Reading a minibinder interface on a Spo0A homolog

Our target is the Stage 0 sporulation protein A homolog from Butyricicoccus pullicaecorum: MDRVLLVAHTKRSAAALENFLRECGVQAEFLVSLSSVDARRRLADQDFDLVIINAPLSDEFGHELAQDMAQYTVAGVLLLVAADEADAVASKVTDTGVLILPKPVSRLLLQQCIRLAQASHRRLGKLIDENRRLRQKLEDQRLISRAKCILIECCGMTEPEAHAYIERRAMDERRPKRAVACDILQADTD

We start from this 86-residue minibinder: LRHYLREFIAVYRRAAREFPGDPAAIERILLRSAGEIRERVLAAGAADPSVDGQRRAGKGMLLVRMMETVARSPDPQRDVDIVESN

Here is the predicted structure of the unmutated complex.
Amino acid sequence: MDRVLLVAHTKRSAAALENFLRECGVQAEFLVSLSSVDARRRLADQDFDLVIINAPLSDEFGHELAQDMAQYTVAGVLLLVAADEADAVASKVTDTGVLILPKPVSRLLLQQCIRLAQASHRRLGKLIDENRRLRQKLEDQRLISRAKCILIECCGMTEPEAHAYIERRAMDERRPKRAVACDILQADTD
Amino acid sequence: LRHYLREFIAVYRRAAREFPGDPAAIERILLRSAGEIRERVLAAGAADPSVDGQRRAGKGMLLVRMMETVARSPDPQRDVDIVESN
């Protein structure tokens, strides 16, 4: 866990929360926002692994901020609310992935909620990495197909001949087929 | 993303100059500006389905939500000062 955003009403409240997190063994760079406006701006500018919102905030209660963060970022989101408000707030953020923690904050419960938020963040990160990998795979196939078209149109090959040429050249040069395709495409534009 | 913020702040400054003492008019103008920016963020996200494009679209939407919060604020000038100072 590298970067944590603490959102609180006052500097004193944010400092107390930061100290409590450090006592719980959380090692991270802590940044502080004292309003939802500032929090939204920071999250637009940089990434956080975890966001902890100590409701109520000065410019809104904080559940809408939590919803926005869960919808538009991959950060784990923890919303601290008074115990007598926890059920009502939980119903407002249902199905968003926001974790609700009643105040006063239990050390054990906070540590478990942080572990859950981190696990959710990592699972989302894995899905994003797999999506990136799959998109790269599709782009590679598109490049290879374009290179085959060049070989067919400009060199008079059949499709099987163009396919075999790219495969053989990749094998002979010990290079990925996409690199061979890129060379074919670059030579055509030159 | 910074160009959306600069555009929104410029709209606020014009609205505050043109309609001093009319917070309802200022709110309507700011919400319209945020709505126009929302459409541009969504269009940019639709045009770039890559992981990086979608992440940028999400950050753009966080800025739009911030702009809507500022527009409905009883003191938009204070919020604008906070955003510009950070």
């Amino acid at each position: 866990m590298d970067r944590v955003l603490l959102v609180a009403h006052t500097k004193r409240s944010a400092a107390a929360l930061e100290n409590f997190l450090r006592e719980c063994g959380v090692q991270a760079e802590f940044l502080v926002s004292l309003s939802s406006v500032d929090a939204r701006r920071r999250l637009a500018d940089q990434d956080f692994d975890l966001v902890i919102i100590n409701a109520p905030l000065s410019d809104e209660f904080g559940h809408e901020l939590a919803q926005d963060m869960a919808q538009y970022t991959v950060a784990g989101v923890l919303l601290l609310v008074a115990a007598d408000e926890a059920d009502a707030v939980a119903s407002k953020v249902t199905d968003t992935g926001v974790l609700i923690l009643p105040k006063p904050v239990s050390r054990l419960l906070l540590q478990q909620c942080i572990r859950l938020a981190q696990a959710s963040h990592r699972r989302l990160g894995k899905l994003i990495d797999e999506n990136r990998r799959l998109r790269q795979k599709l782009e590679d196939q598109r490049l290879i197909s374009r290179a085959k078209c060049i070989l067919i149109e400009c060199c008079g090959m059949t499709e099987p001949e163009a396919h075999a040429y790219i495969e053989r050249r990749a094998m002979d040069e010990r290079r990925p087929k996409r690199a061979v395709a890129c060379d074919i495409l670059q030579a055509d534009t030159d | 993303l910074r160009h959306y913020l600069r555009e929104f702040i410029a709209v606020y400054r014009r609205a505050a100059r043109e309609f001093p003492g009319d917070p309802a008019a200022i709110e309507r103008i700011l919400l319209r500006s945020a709505g126009e920016i929302r459409e541009r963020v969504l269009a940019a996200g639709a045009a770039d389905p890559s992981v990086d494009g979608q992440r940028r679209a999400g950050k753009g939407m966080l800025l739009v939500r911030m702009m809507e919060t500022v527009a409905r604020s009883p003191d938009p000038q204070r919020d604008v000062d906070i955003v510009e100072s950070n």

The site is mostly helical. It takes in the target's stretch from S36 to D47, rich in charged residues, a patch around D68 and Y72, and a helix bearing I128, N131, R132 and R135. The binder lays its third helix across this surface, with further contacts from both ends of its chain. All the structures and binding outcomes here are computed predictions, not laboratory measurements. Each candidate carries one mutation and is compared with the template, the best design up to that point.

We begin with L62R, which ranks lower. In the template, this leucine on the third helix rests against the target's L43, D68 and Y72. With arginine, the binder adopts a different pose, and the new side chain forms a salt bridge with the target's D84. The likely reading is that a largely hydrophobic pocket accommodates a charge poorly.

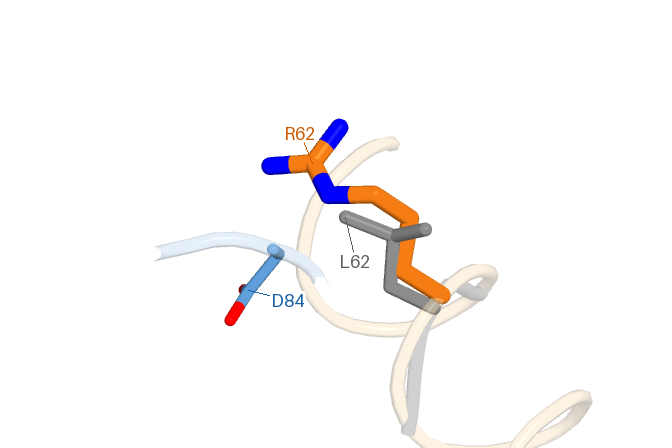
L62R near the target's D84, with the old binder laid onto the new pose; the old side chain is gray, the new one orange and target residues blue. Dashes in these pictures mark polar contacts in a single prediction; only those that persist from model to model count as bonds in the text.

With R65Y, predicted affinity falls. The binder's arginine forms a salt bridge with the target's D68, although it also lies near the like charge of R40. Tyrosine touches both and adds a hydrogen bond to the target's Y72, but cannot pair charges. Meanwhile, the binder's M66 loses the target's R41, and its R55 approaches the target's R132. The salt bridge appears to be worth more than what replaces it.

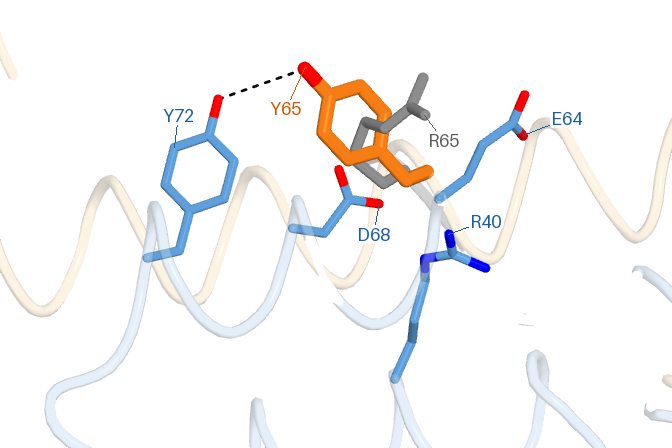
R65Y with the target's R40, E64, D68 and Y72.

Next is R55L, and predicted binding is improved. The binder gives up a salt bridge to the target's D47, and the leucine only grazes the target's V74, I128 and R132. The binder's S50 also settles against the target's R135. Such light contacts do not fully explain the gain, but an uncharged, helix-friendly residue may suit a spot bordered by two hydrophobic side chains and an arginine. This candidate becomes the template.

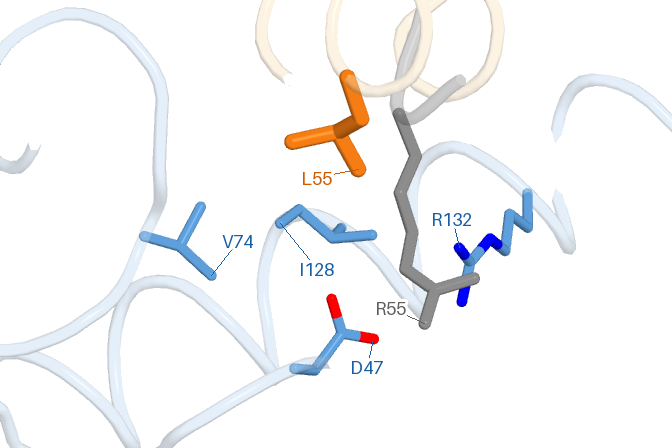
R55L with the target's D47, V74, I128 and R132.

L1P leaves predicted binding essentially unchanged. The binder's first residue just brushes the target's A44 as leucine and makes no lasting contact as proline. There seems to be little to lose here, and we keep the template.

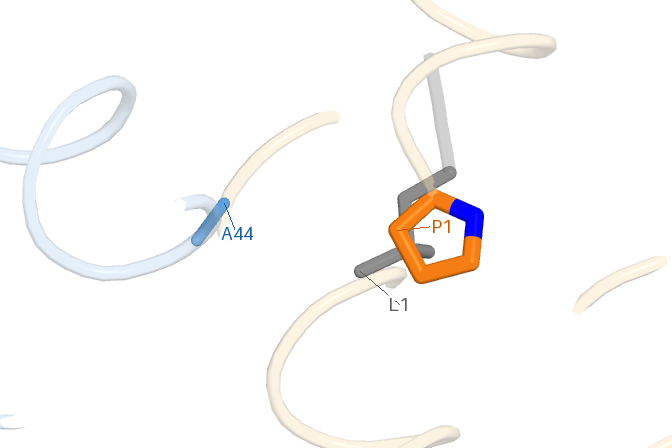
L1P with the target's A44.

I82V ranks about level with the template. On the binder's fourth helix, both isoleucine and valine lean on the target's D38, so the extra carbon of isoleucine apparently contributes little.

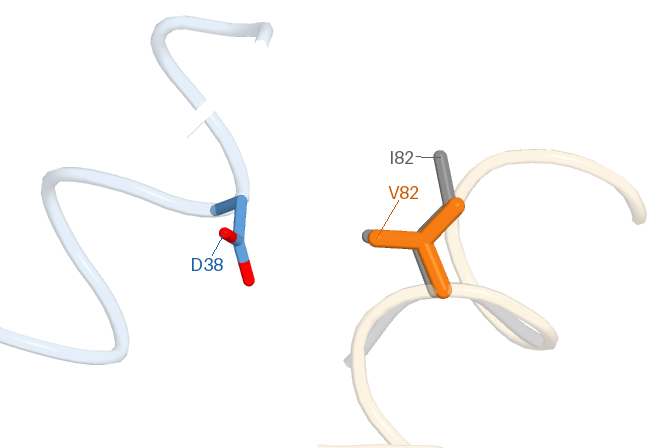
I82V with the target's D38.

L62P is strongly disfavored by the calculation. Proline still touches the target's L43 and Y72, but exchanges D68 for R40, and the pose shifts. Three other contacts disappear: binder S50 with target R135, binder K59 with target A44, and binder D79 with target V37. Proline lacks the amide hydrogen that a helix uses for bonding, so it probably disturbs the main binding helix as well as filling the pocket less well.

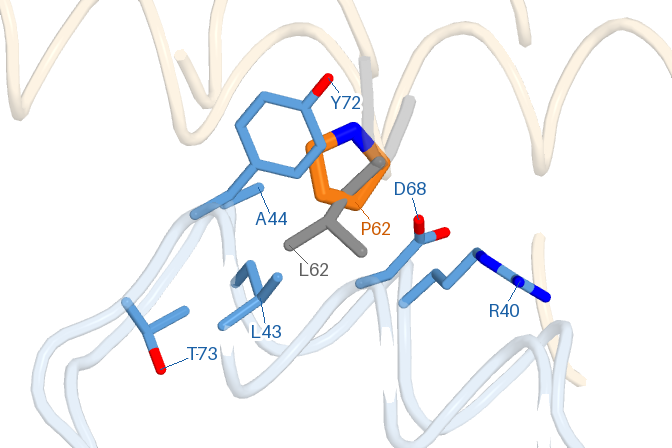
L62P with the target's R40, L43, A44, D68, Y72 and T73.

For G58N, predicted affinity hardly moves. Asparagine lies against the target's Y72, which glycine only skims. The binder's L55 also closes in on the target's I128, and its T69 gains a hydrogen bond to the target's R40. Added contacts, then, need not bring a higher rank, and the glycine stays.

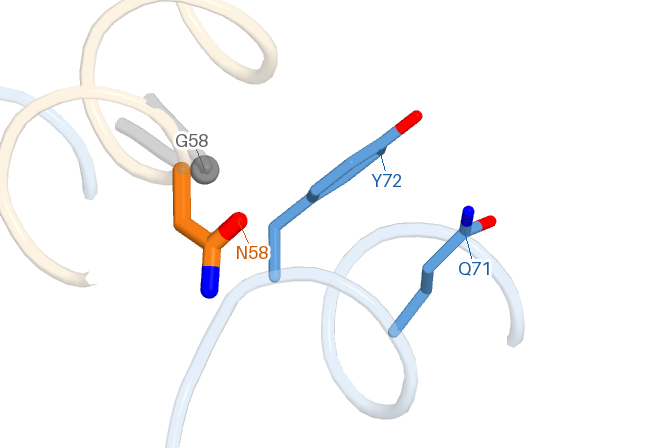
G58N with the target's Q71 and Y72.

Predicted binding is reduced by K59M. The binder's lysine does two jobs, lying against the target's A44 and forming a salt bridge with D47. Methionine is similarly long and keeps the A44 contact, but has no charge. That points to the salt bridge as the loss, perhaps felt more because L55 in the template no longer pairs with that same aspartate.

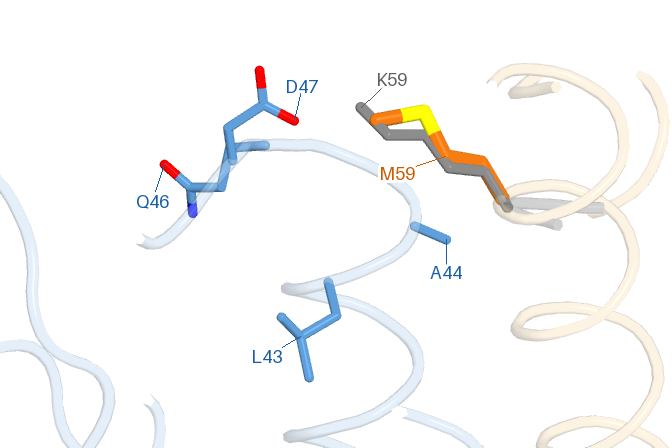
K59M with the target's L43, A44, Q46 and D47.

V51I makes no appreciable difference to the ranking. At the start of the binder's third helix, either side chain meets the target's I128 and N131. There is room for the larger one, but no evident reward.

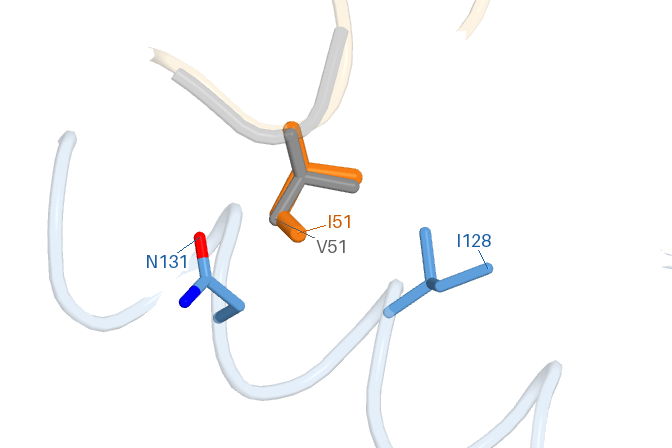
V51I with the target's I128 and N131.

The calculation is indifferent to E39A. This position is on the binder's second helix, and neither glutamate nor alanine holds a contact with the target, which fits the outcome.

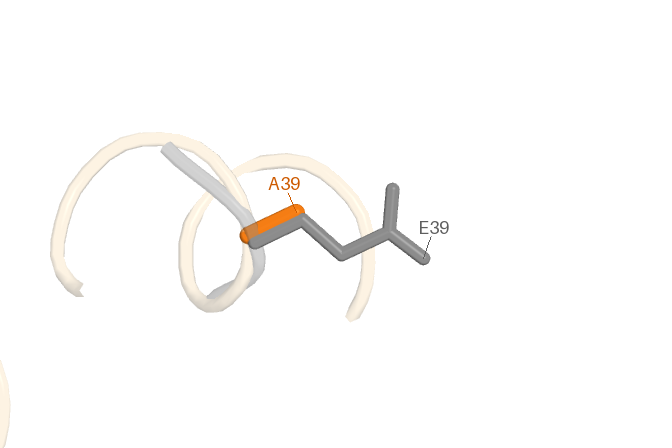
E39A, with no target residue close enough to draw.

With K59V, predicted affinity falls sharply. Like methionine, valine keeps the target's A44 and loses the salt bridge to D47. New contacts, from binder L55 to target I128 and from binder N86 to target R41, do not compensate. Valine may fare worse than methionine because it is short and branched next to the backbone, a shape that sits less comfortably in a helix.

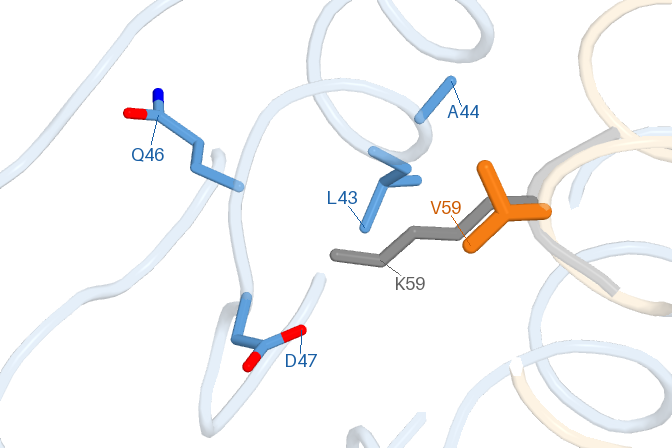
K59V with the target's L43, A44, Q46 and D47.

M61D ranks far lower. Both side chains touch the target's Y72, so the contact partner alone does not explain it. Chemistry offers a plausible reason: methionine gives the aromatic ring a flexible, nonpolar surface, whereas aspartate brings a charge that is costly to shield from water. Aspartate is also a poor helix former.

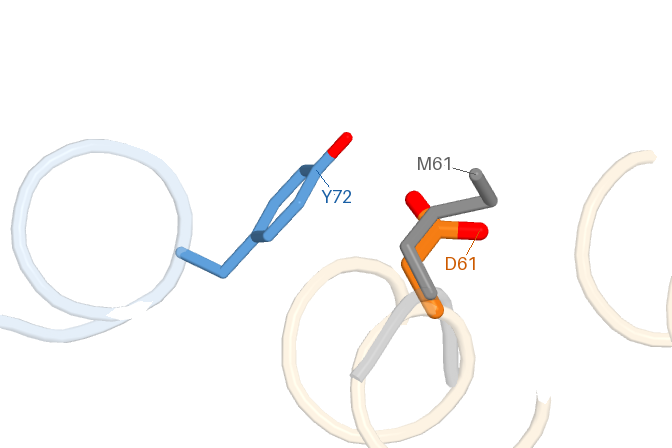
M61D with the target's Y72.

After G45N, predicted binding is much the same. Neither residue engages the target from this spot on the binder's second helix, and the template stands.

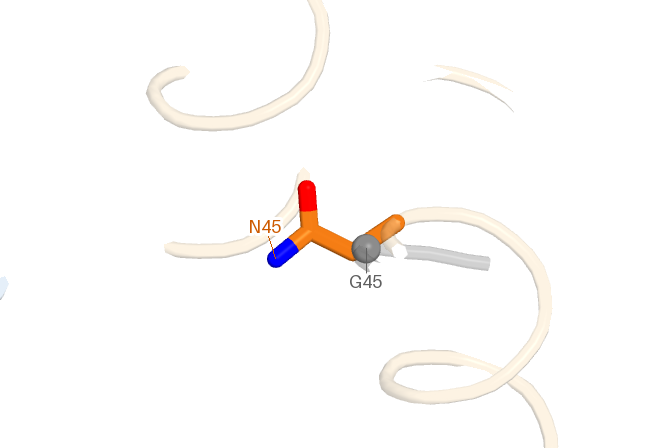
G45N, with no target residue near enough to show.

R65W greatly reduces predicted binding. Tryptophan still touches the target's D68, but loses the salt bridge to it and the contact with R40. Both aromatic replacements remove a positive charge from beside the target's R40, and both rank lower, suggesting that the pairing with D68 outweighs that repulsion. Tryptophan is bulkier than tyrosine and lacks its hydrogen bond to the target's Y72, which may account for the steeper fall.

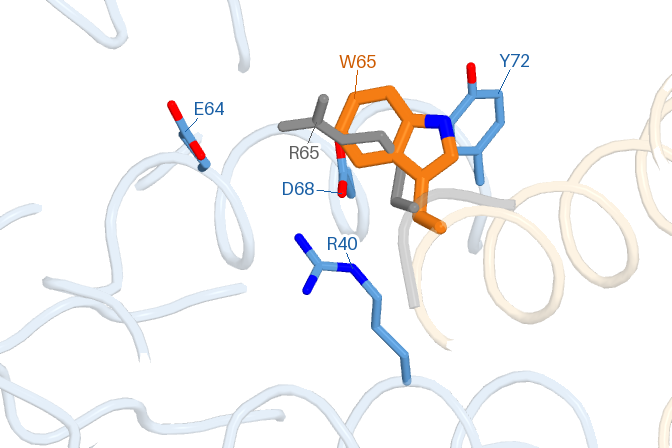
R65W with the target's R40, E64, D68 and Y72.

The calculation favors T69Q. In the template, the binder's threonine rests on the target's V37. Glutamine keeps that contact and forms hydrogen bonds to the target's S36, R40 and D59. Its longer side chain ends in an amide that can both donate and accept hydrogen bonds, which probably suits this mixed polar patch. Nearby, the binder's I82 takes up contact with the target's V37 as its V70 lets go. This candidate is the new template.

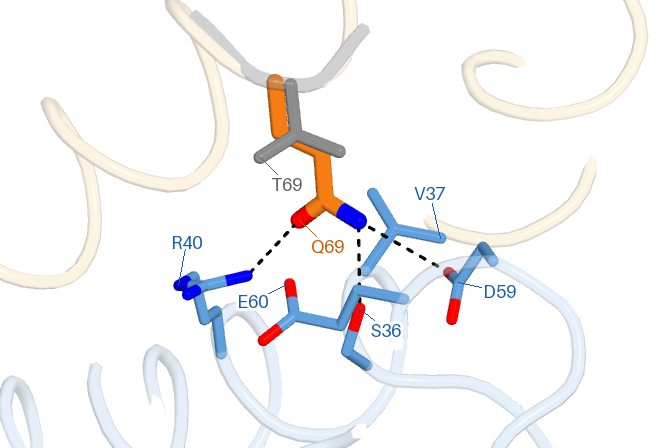
T69Q with the target's S36, V37, R40, D59 and E60.

Tried on this template, L62R ranks far lower. The leucine here nestles among the target's L43, D68, Y72 and T73. With arginine, the calculation cannot place the binder reliably, so we have no new contacts to interpret. The two mutations carried forward evidently do not make a charge tolerable at this position.

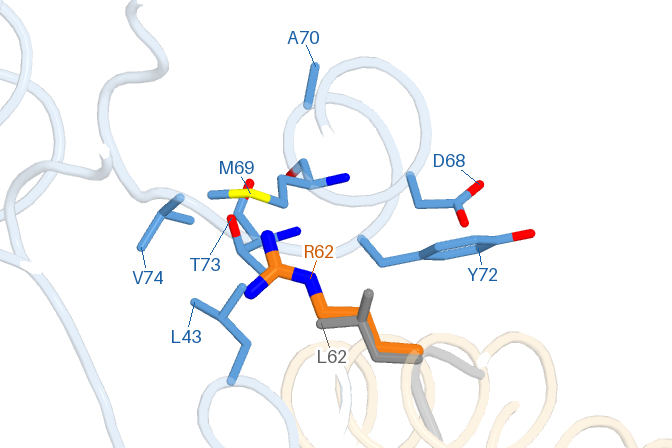
L62R laid onto the earlier design's pose, with the target's L43, D68, M69, A70, Y72, T73 and V74.

The best design overall carries R55L and T69Q. It ranks far higher than the starting design, and its interface is predicted with confidence. Here is its sequence: LRHYLREFIAVYRRAAREFPGDPAAIERILLRSAGEIRERVLAAGAADPSVDGQLRAGKGMLLVRMMEQVARSPDPQRDVDIVESN

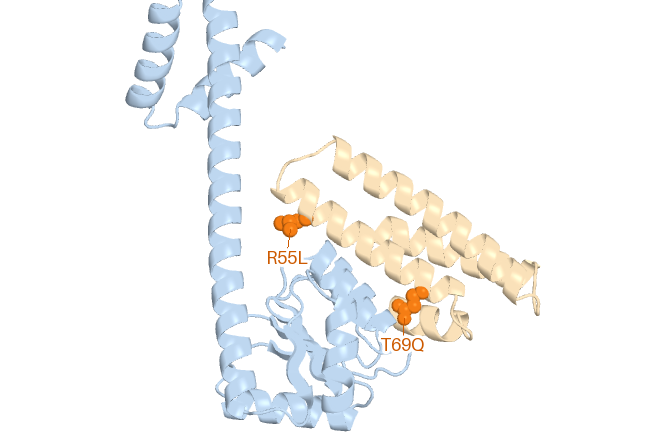
The whole final complex, with the target pale blue, the binder pale orange and the side chains that differ from the start as orange spheres.

So what does this target want from a binder? The predictions favor an intact third helix with a hydrophobic center: leucine at 62, against the target's L43 and Y72, and methionine at 61, also against Y72. On either side, they favor positive charges that meet the target's aspartates, lysine at 59 for D47 and arginine at 65 for D68. At 69, they prefer glutamine, which reaches the target's S36, R40 and D59. At 55, they prefer leucine to arginine, so each salt bridge has to be judged in its own surroundings.

The predictions are tolerant of the small hydrophobic swaps at binder positions 51 and 82, of asparagine at 58, and of the mutations at 1, 39 and 45, which lie at the edge of the interface or away from it. They disfavor arginine or proline at 62, aspartate at 61, and trading the charge at 59 for an aliphatic side chain or the charge at 65 for an aromatic ring.